Scientist: The target is a WXG100 family type VII secretion target from Nocardia: MTKDFSLDLNKMATASAAWQETSRDLDTAARSTRSIAESHGDINWSVFNDTWQAQKTAAQWLRDRLGEGSREATSISNVLTHVATVFQEKDQNFANVLIKLQEGQ

The starting minibinder is: MKKLLRKAVEIVFEFFKEIDELMSKTMKKLMKIIDKHDDKEGKKKAKKLIKKQAKEIAKLMDKARKRLEKLLEEEEEEE

The predicted pose of the binder on its target:
């Protein structure tokens, strides 16, 4: 009976796509994280320079962390796609990977 | 399969929590810096812009979180 494997592989492909879209959302968030002084001229940034510098530094750190999260989500997507491909061709080697992930909790 | 998906979602929920904490700490720090100024209108505008950016980021993260929650719900609907 391959019905359960076919259903599981379809769910893995769907999950892989969801993780890739999550990666895109995090990448978009990273790209949206920027210095507010460059985008908004209603504030006298020479007076609020301390705010500008602190926000610029924080934005860079947040952007870097969001970028790391985006890459992690892509890695998860790639693992799911790879696992689905291995199951589709041969299903013997996949059990070892699942056992290690479960034990590494 | 269900355990693999659950673990992956748990890792990313911990990441979301880390980002939420970083944003909260950053917001508190920026508010303290802004509050040192005497320019009430300047302070109000600066706070609004910083909060607007934080909301945009949080909205994208919430979109991702809901997508992953829905993925788990669809897995549970089979039994």
């Amino acid at each position: 009976m391959t019905k359960d494997f076919s259903l599981d592989l379809n769910k893995m492909a769907t999950a892989s796509a969801a993780w890739q879209e999550t990666s895109r959302d995090l990448d978009t968030a990273a790209r949206s994280t920027r210095s507010i002084a460059e985008s908004h001229g209603d504030i006298n940034w020479s007076v609020f320079n301390d705010t500008w510098q602190a926000q610029k530094t924080a934005a860079q750190w947040l952007r870097d962390r969001l970028g790391e999260g985006s890459r992690e989500a892509t890695s998860i997507s790639n693992v799911l796609t790879h696992v689905a491909t291995v199951f589709q061709e041969k299903d013997q080697n996949f059990a070892n990977v699942l056992i290690k992930l479960q034990e590494g909790q | 399969m269900k355990k693999l998906l659950r673990k992956a979602v748990e890792i990313v929920f911990e990441f979301f929590k880390e980002i939420d904490e970083l944003m909260s700490k950053t917001m508190k720090k920026l508010m303290k810096i802004i509050d040192k100024h005497d320019d009430k209108e300047g302070k109000k505008k600066a706070k609004k812009l910083i909060k607007k950016q934080a909301k945009e980021i949080a909205k994208l993260m919430d979109k991702a979180r809901k997508r992953l929650e829905k993925l788990l719900e669809e897995e549970e609907e089979e039994e």

All structures and binding effects here are computed, not measured.

What does E78S do in the binder?

Colleague: It comes out far behind the starting design in the prediction. E78, at the end of the binder's second helix, rests against the target's K11, and with serine no reliable pose emerges. A long, acidic side chain may matter beside that lysine.

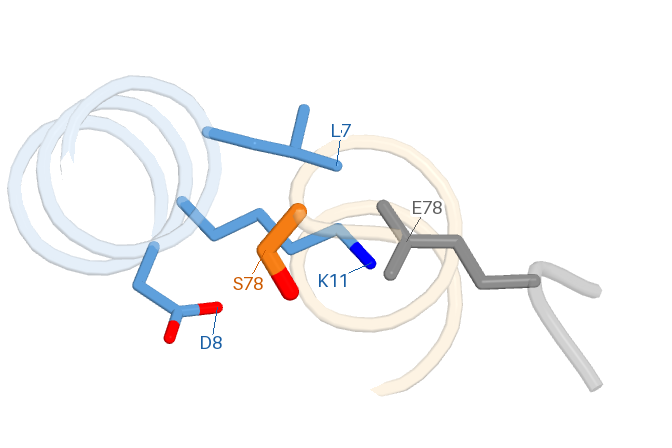
E78S overlaid on the earlier pose near L7, D8 and K11, with the old side chain gray, the new one orange and target residues blue. The close-ups each come from a single predicted structure, whose polar contacts are dashed; the discussion ignores those that don't recur across predictions.

Scientist: And M61N together with E78F?

Colleague: That design also lands far behind. Phenylalanine still touches the target's K11 but offers no negative charge, while N61, like the methionine, only grazes the target's L26 and L66. The binder also loses the salt bridge from its K63 to the target's D25. Either mutation could be responsible.

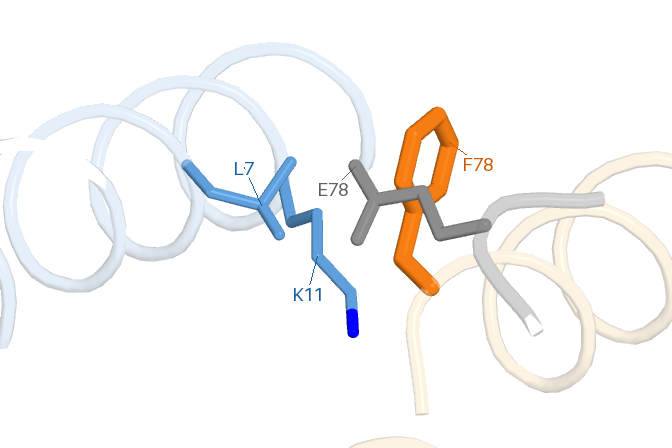
E78F beside the target's L7 and K11.

Scientist: What about K7R and I34A, in the first helix?

Colleague: The prediction puts them well behind, with no dependable placement. K7 lies against the target's Q102, and I34 against its T51. Arginine keeps the charge whereas alanine removes most of a packing side chain, but their effects can't be separated.

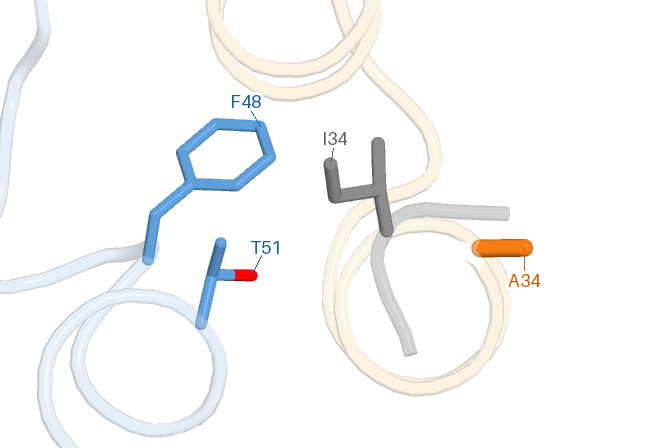
I34A overlaid on the earlier pose, near the target's F48 and T51.

Scientist: How does F15L fare?

Colleague: It comes out ahead in the prediction and becomes the incumbent. In the first helix, F15 sits against the target's L26, R65, L66 and G69, whereas leucine touches E68. The binder's F16 now reaches the target's L26, and its A46 and I50 meet the target's W52, though some other contacts go. The smaller side chain may let the helices settle more comfortably.

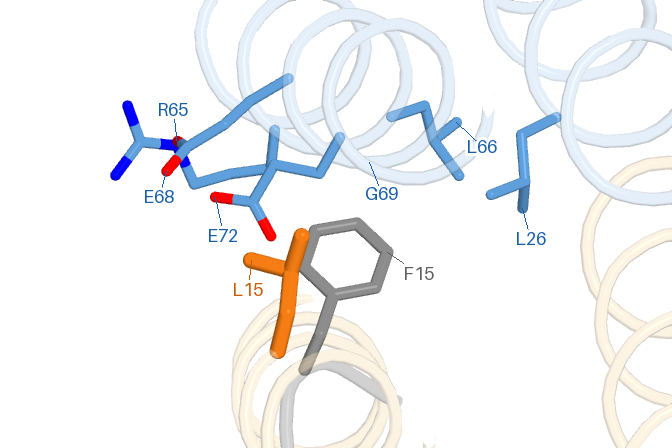
F15L among the target's L26, R65, L66, E68 and G69.

Scientist: With L15 in place, what do L49T and R67H do?

Colleague: They fall far behind the incumbent. Both sit in the second helix. L49 packs against the target's I36, H40 and W45, while threonine meets only I43. R67 forms salt bridges with the target's E21 and D25 and a hydrogen bond to T22. Histidine, shorter and mostly neutral, touches E21 and hydrogen-bonds to D25 but makes neither bridge. Both losses could plausibly hurt.

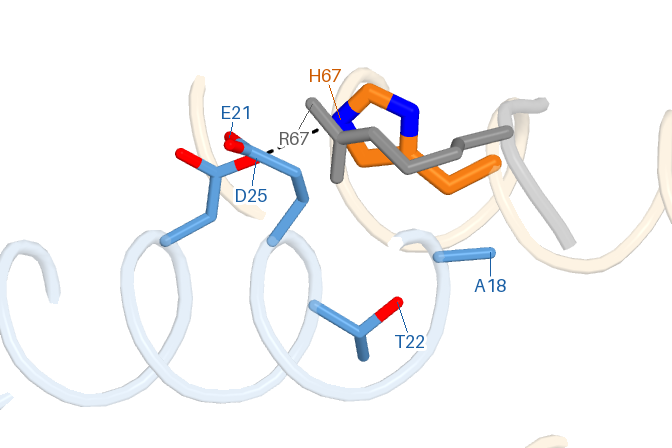
R67H facing the target's A18, E21, T22 and D25.

Scientist: What happens with I57V and L60K?

Colleague: The design trails by a wide margin and has no trustworthy pose. Midway along the second helix, I57 covers the target's T33, and L60 its T28 and A29. Shortening one and charging the other may spoil that packing.

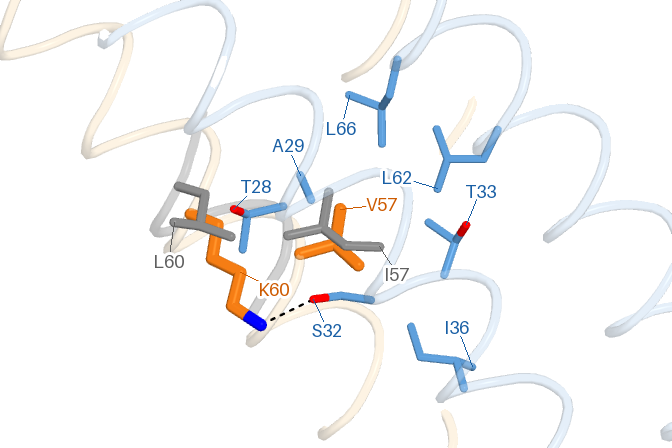
L60K and I57V near the target's T28, A29, S32 and T33.

Scientist: And L15V with L30P?

Colleague: Far behind in the prediction, with the binder's position left uncertain. L15 touches the target's E68, and L30 its A54 and Q55. Proline inside the first helix removes a backbone hydrogen bond, and valine suits helices less than leucine, so the helix itself may suffer.

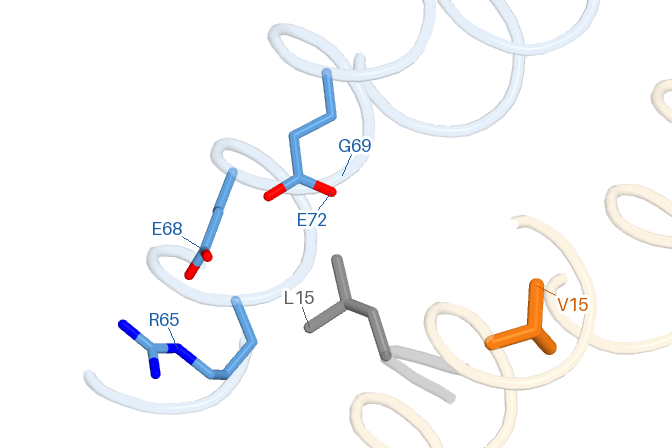
L15V overlaid on the earlier pose, near the target's R65, E68, G69 and E72.

Scientist: How about H37M and E75D?

Colleague: That pair ends up a long way behind, without a convincing complex. H37, in the loop between the binder's helices, leans on the target's F48 and hydrogen-bonds to its D50, a bond methionine cannot replace. E75 only brushes the target's K11. The old contacts don't settle which mutation matters.

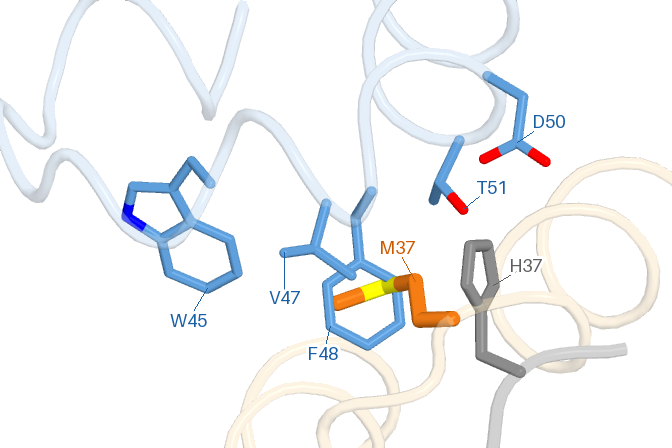
H37M overlaid on the earlier pose, near the target's V47, F48 and D50.

Scientist: What does L22Y do?

Colleague: It comes out far behind the incumbent. L22, in the first helix, packs against the target's W61 and L62; tyrosine keeps both and adds A58. The binder's T26 loses A58, however, and its A46 loses the target's W52. The ring may shift the fit, but with gains as well as losses, the contacts don't explain so large a drop.

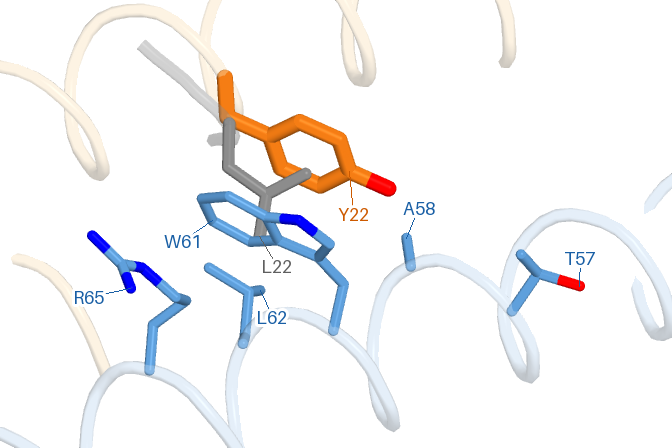
L22Y beside the target's A58, W61 and L62.

Scientist: And L5A with K45M?

Colleague: They come out about level, so the incumbent stays. Alanine gives up L5's contact with the target's W19, which the binder's L71 now touches. At 45, methionine meets the target's I43 where lysine meets its W45. Neither original side chain looks essential.

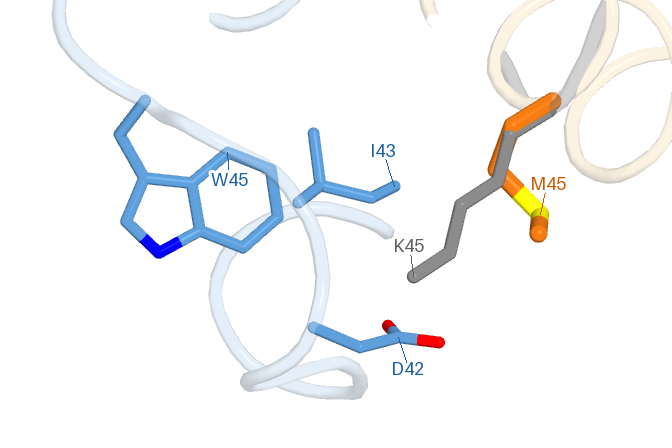
K45M near the target's D42, I43 and W45.

Scientist: What about E75Y and E78Y?

Colleague: The prediction leaves that design far behind and gives no firm pose. In the incumbent, E75 scarcely reaches the target's K11, but E78 forms a salt bridge with it. Tyrosines remove both negative charges, which probably suits the lysine poorly.

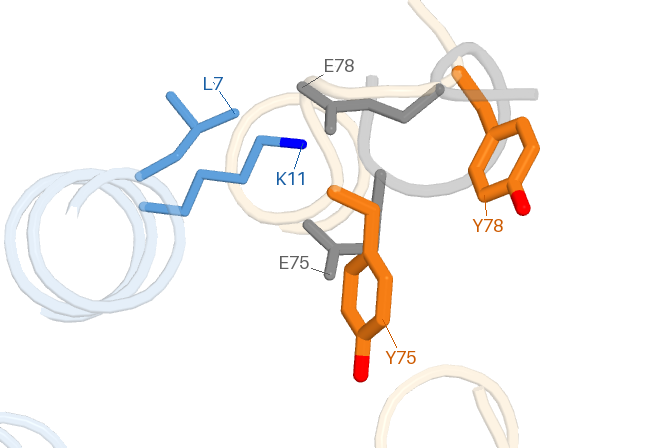
E78Y and E75Y overlaid on the earlier pose, near the target's L7 and K11.

Scientist: How do I33K and H37V fare?

Colleague: They come out ahead and make the new incumbent. Near the end of the first helix, K33 keeps isoleucine's packing on the target's D50 and T51, adds A54, and forms a salt bridge with D50. V37 gives up histidine's hydrogen bond to D50 but covers the target's V47 as well as F48. Lysine seems to take over the acid while valine serves the nonpolar patch, though neither earns the credit alone.

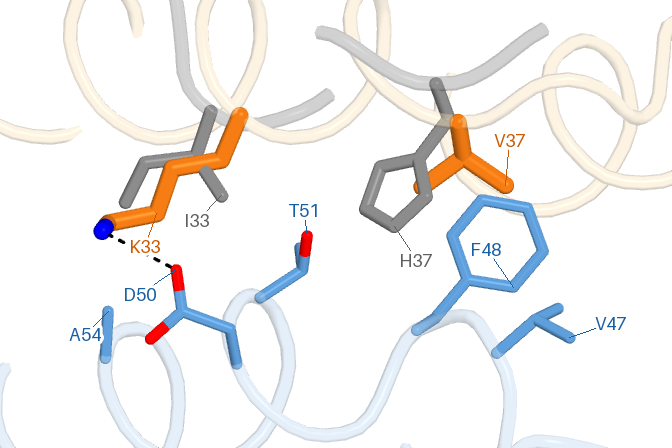
I33K and H37V against the target's V47, F48, D50, T51 and A54.

Scientist: Building on that, what do L49W and L68I do?

Colleague: They drop far behind, and no credible pose remains. L49 fits against the target's I36, H40 and W45, where tryptophan may be too bulky. L68 lies on the target's W19 and T22, and isoleucine's branching near the backbone could disturb that fit.

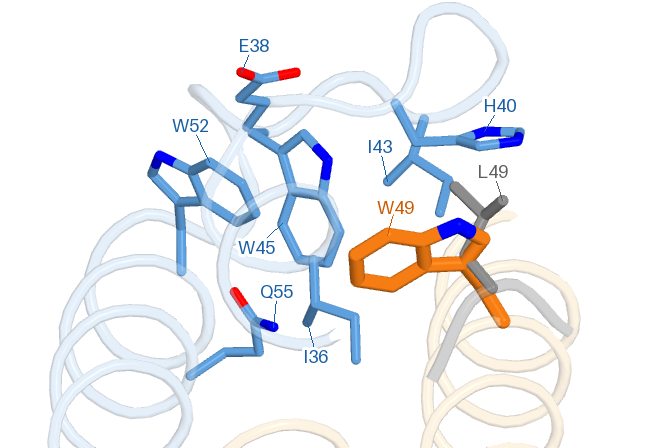
L49W among the target's I36, H40, W45 and W52.

Scientist: And E79T?

Colleague: It roughly ties with the incumbent and isn't kept. This is the binder's last residue, and neither side chain makes a lasting contact with the target, which probably explains the indifference.

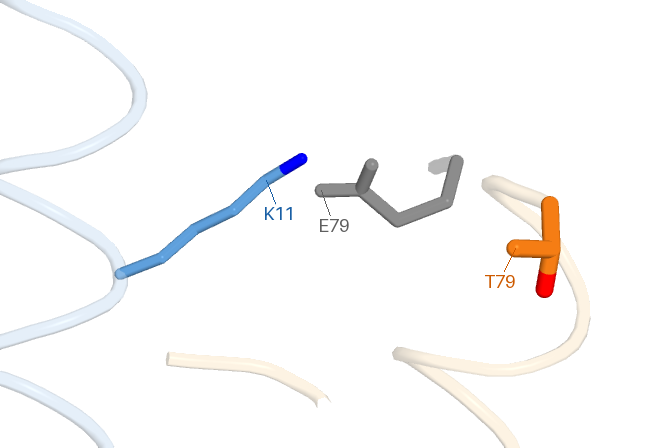
E79T with the target's K11.

Scientist: What about L5Q and L60N?

Colleague: Neither ahead nor behind in the prediction, so the incumbent stands. Glutamine trades L5's packing on the target's L80 for a hydrogen bond to its W19. N60 still sits on the target's T28 and A29, although the binder's K63 loses its salt bridge to the target's D25. Position 60 apparently tolerates a neutral polar residue, at least in this pairing.

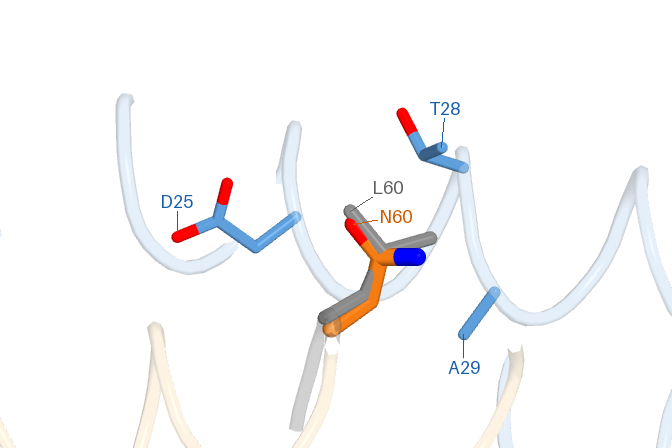
L60N beside the target's D25, T28 and A29.

Scientist: How does L71P with E78D turn out?

Colleague: Far behind the incumbent. Proline loses L71's contacts with the target's A15 and W19 and may distort the second helix. The shorter D78 keeps the salt bridge to the target's K11 but not the packing. Proline is a natural suspect, though aspartate isn't cleared.

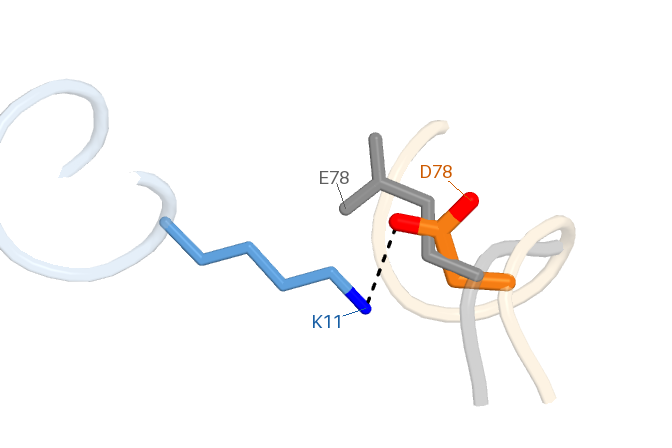
E78D next to the target's K11.

Scientist: And V12L together with L22Y?

Colleague: This design comes out ahead in the prediction and replaces the incumbent. L12, like valine, packs on the target's W19. Y22 again adds the target's A58 to W61 and L62, and the binder's I57 now reaches the target's L66. Since L22Y alone falls far behind earlier, its effect seems to depend on context. Leucine at 12 may accommodate it, but K33 and V37 are also new since then.

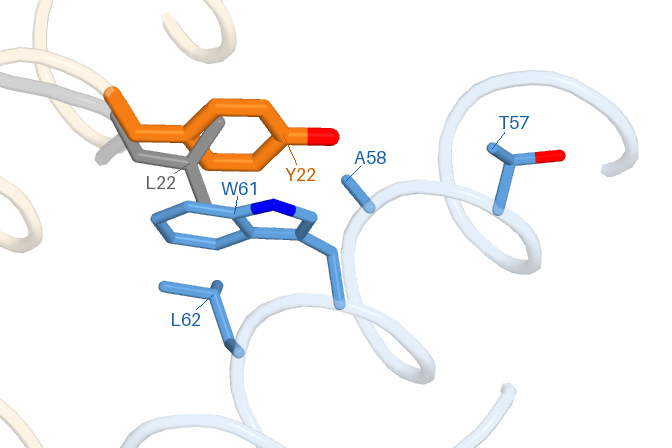
L22Y against the target's T57, A58, W61 and L62.

Scientist: Which design is best overall?

Colleague: That last one, which carries V12L, F15L, L22Y, I33K and H37V. It has a confidently modelled interface and is far ahead of the start in predicted binding. Its sequence is: MKKLLRKAVEILFELFKEIDEYMSKTMKKLMKKIDKVDDKEGKKKAKKLIKKQAKEIAKLMDKARKRLEKLLEEEEEEE

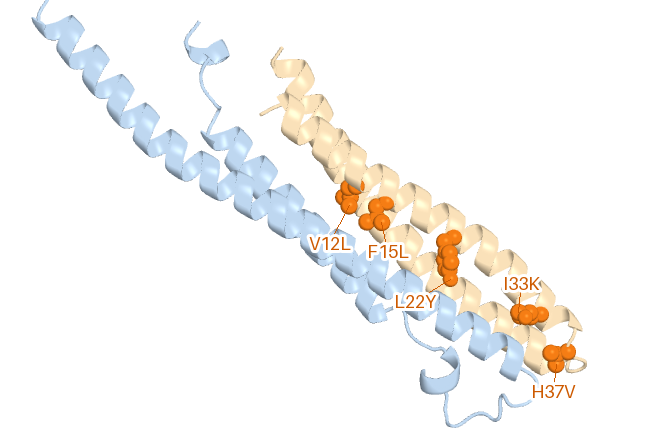
The final complex, with the target pale blue, the binder pale orange and side chains that differ from the start as orange spheres.

Scientist: So what does this target want from a binder?

Colleague: The predictions favor two intact helices with a mostly nonpolar face. The binder's A8, V9, L12 and L68 surround the target's W19, L49 meets its I36 and W45, and L30 and I57 cover small helical residues. Leucine is preferred to phenylalanine at 15. Tyrosine at 22, against the target's W61 and L62, is favored only alongside the other retained mutations.

They also favor matched charges: the binder's K33 with the target's D50, R67 with E21 and D25, and E78 with K11. K33 comes paired with a compact, nonpolar V37 on the target's V47 and F48. Binder positions 5, 45 and 79 look forgiving, and 60 accepts asparagine.

The clearest thing to avoid is losing the glutamate at 78, where serine alone causes a large predicted drop. Prolines within the helices, a much smaller or larger residue at 49, and histidine at 67 also look unfavorable, though that evidence comes only from paired mutations.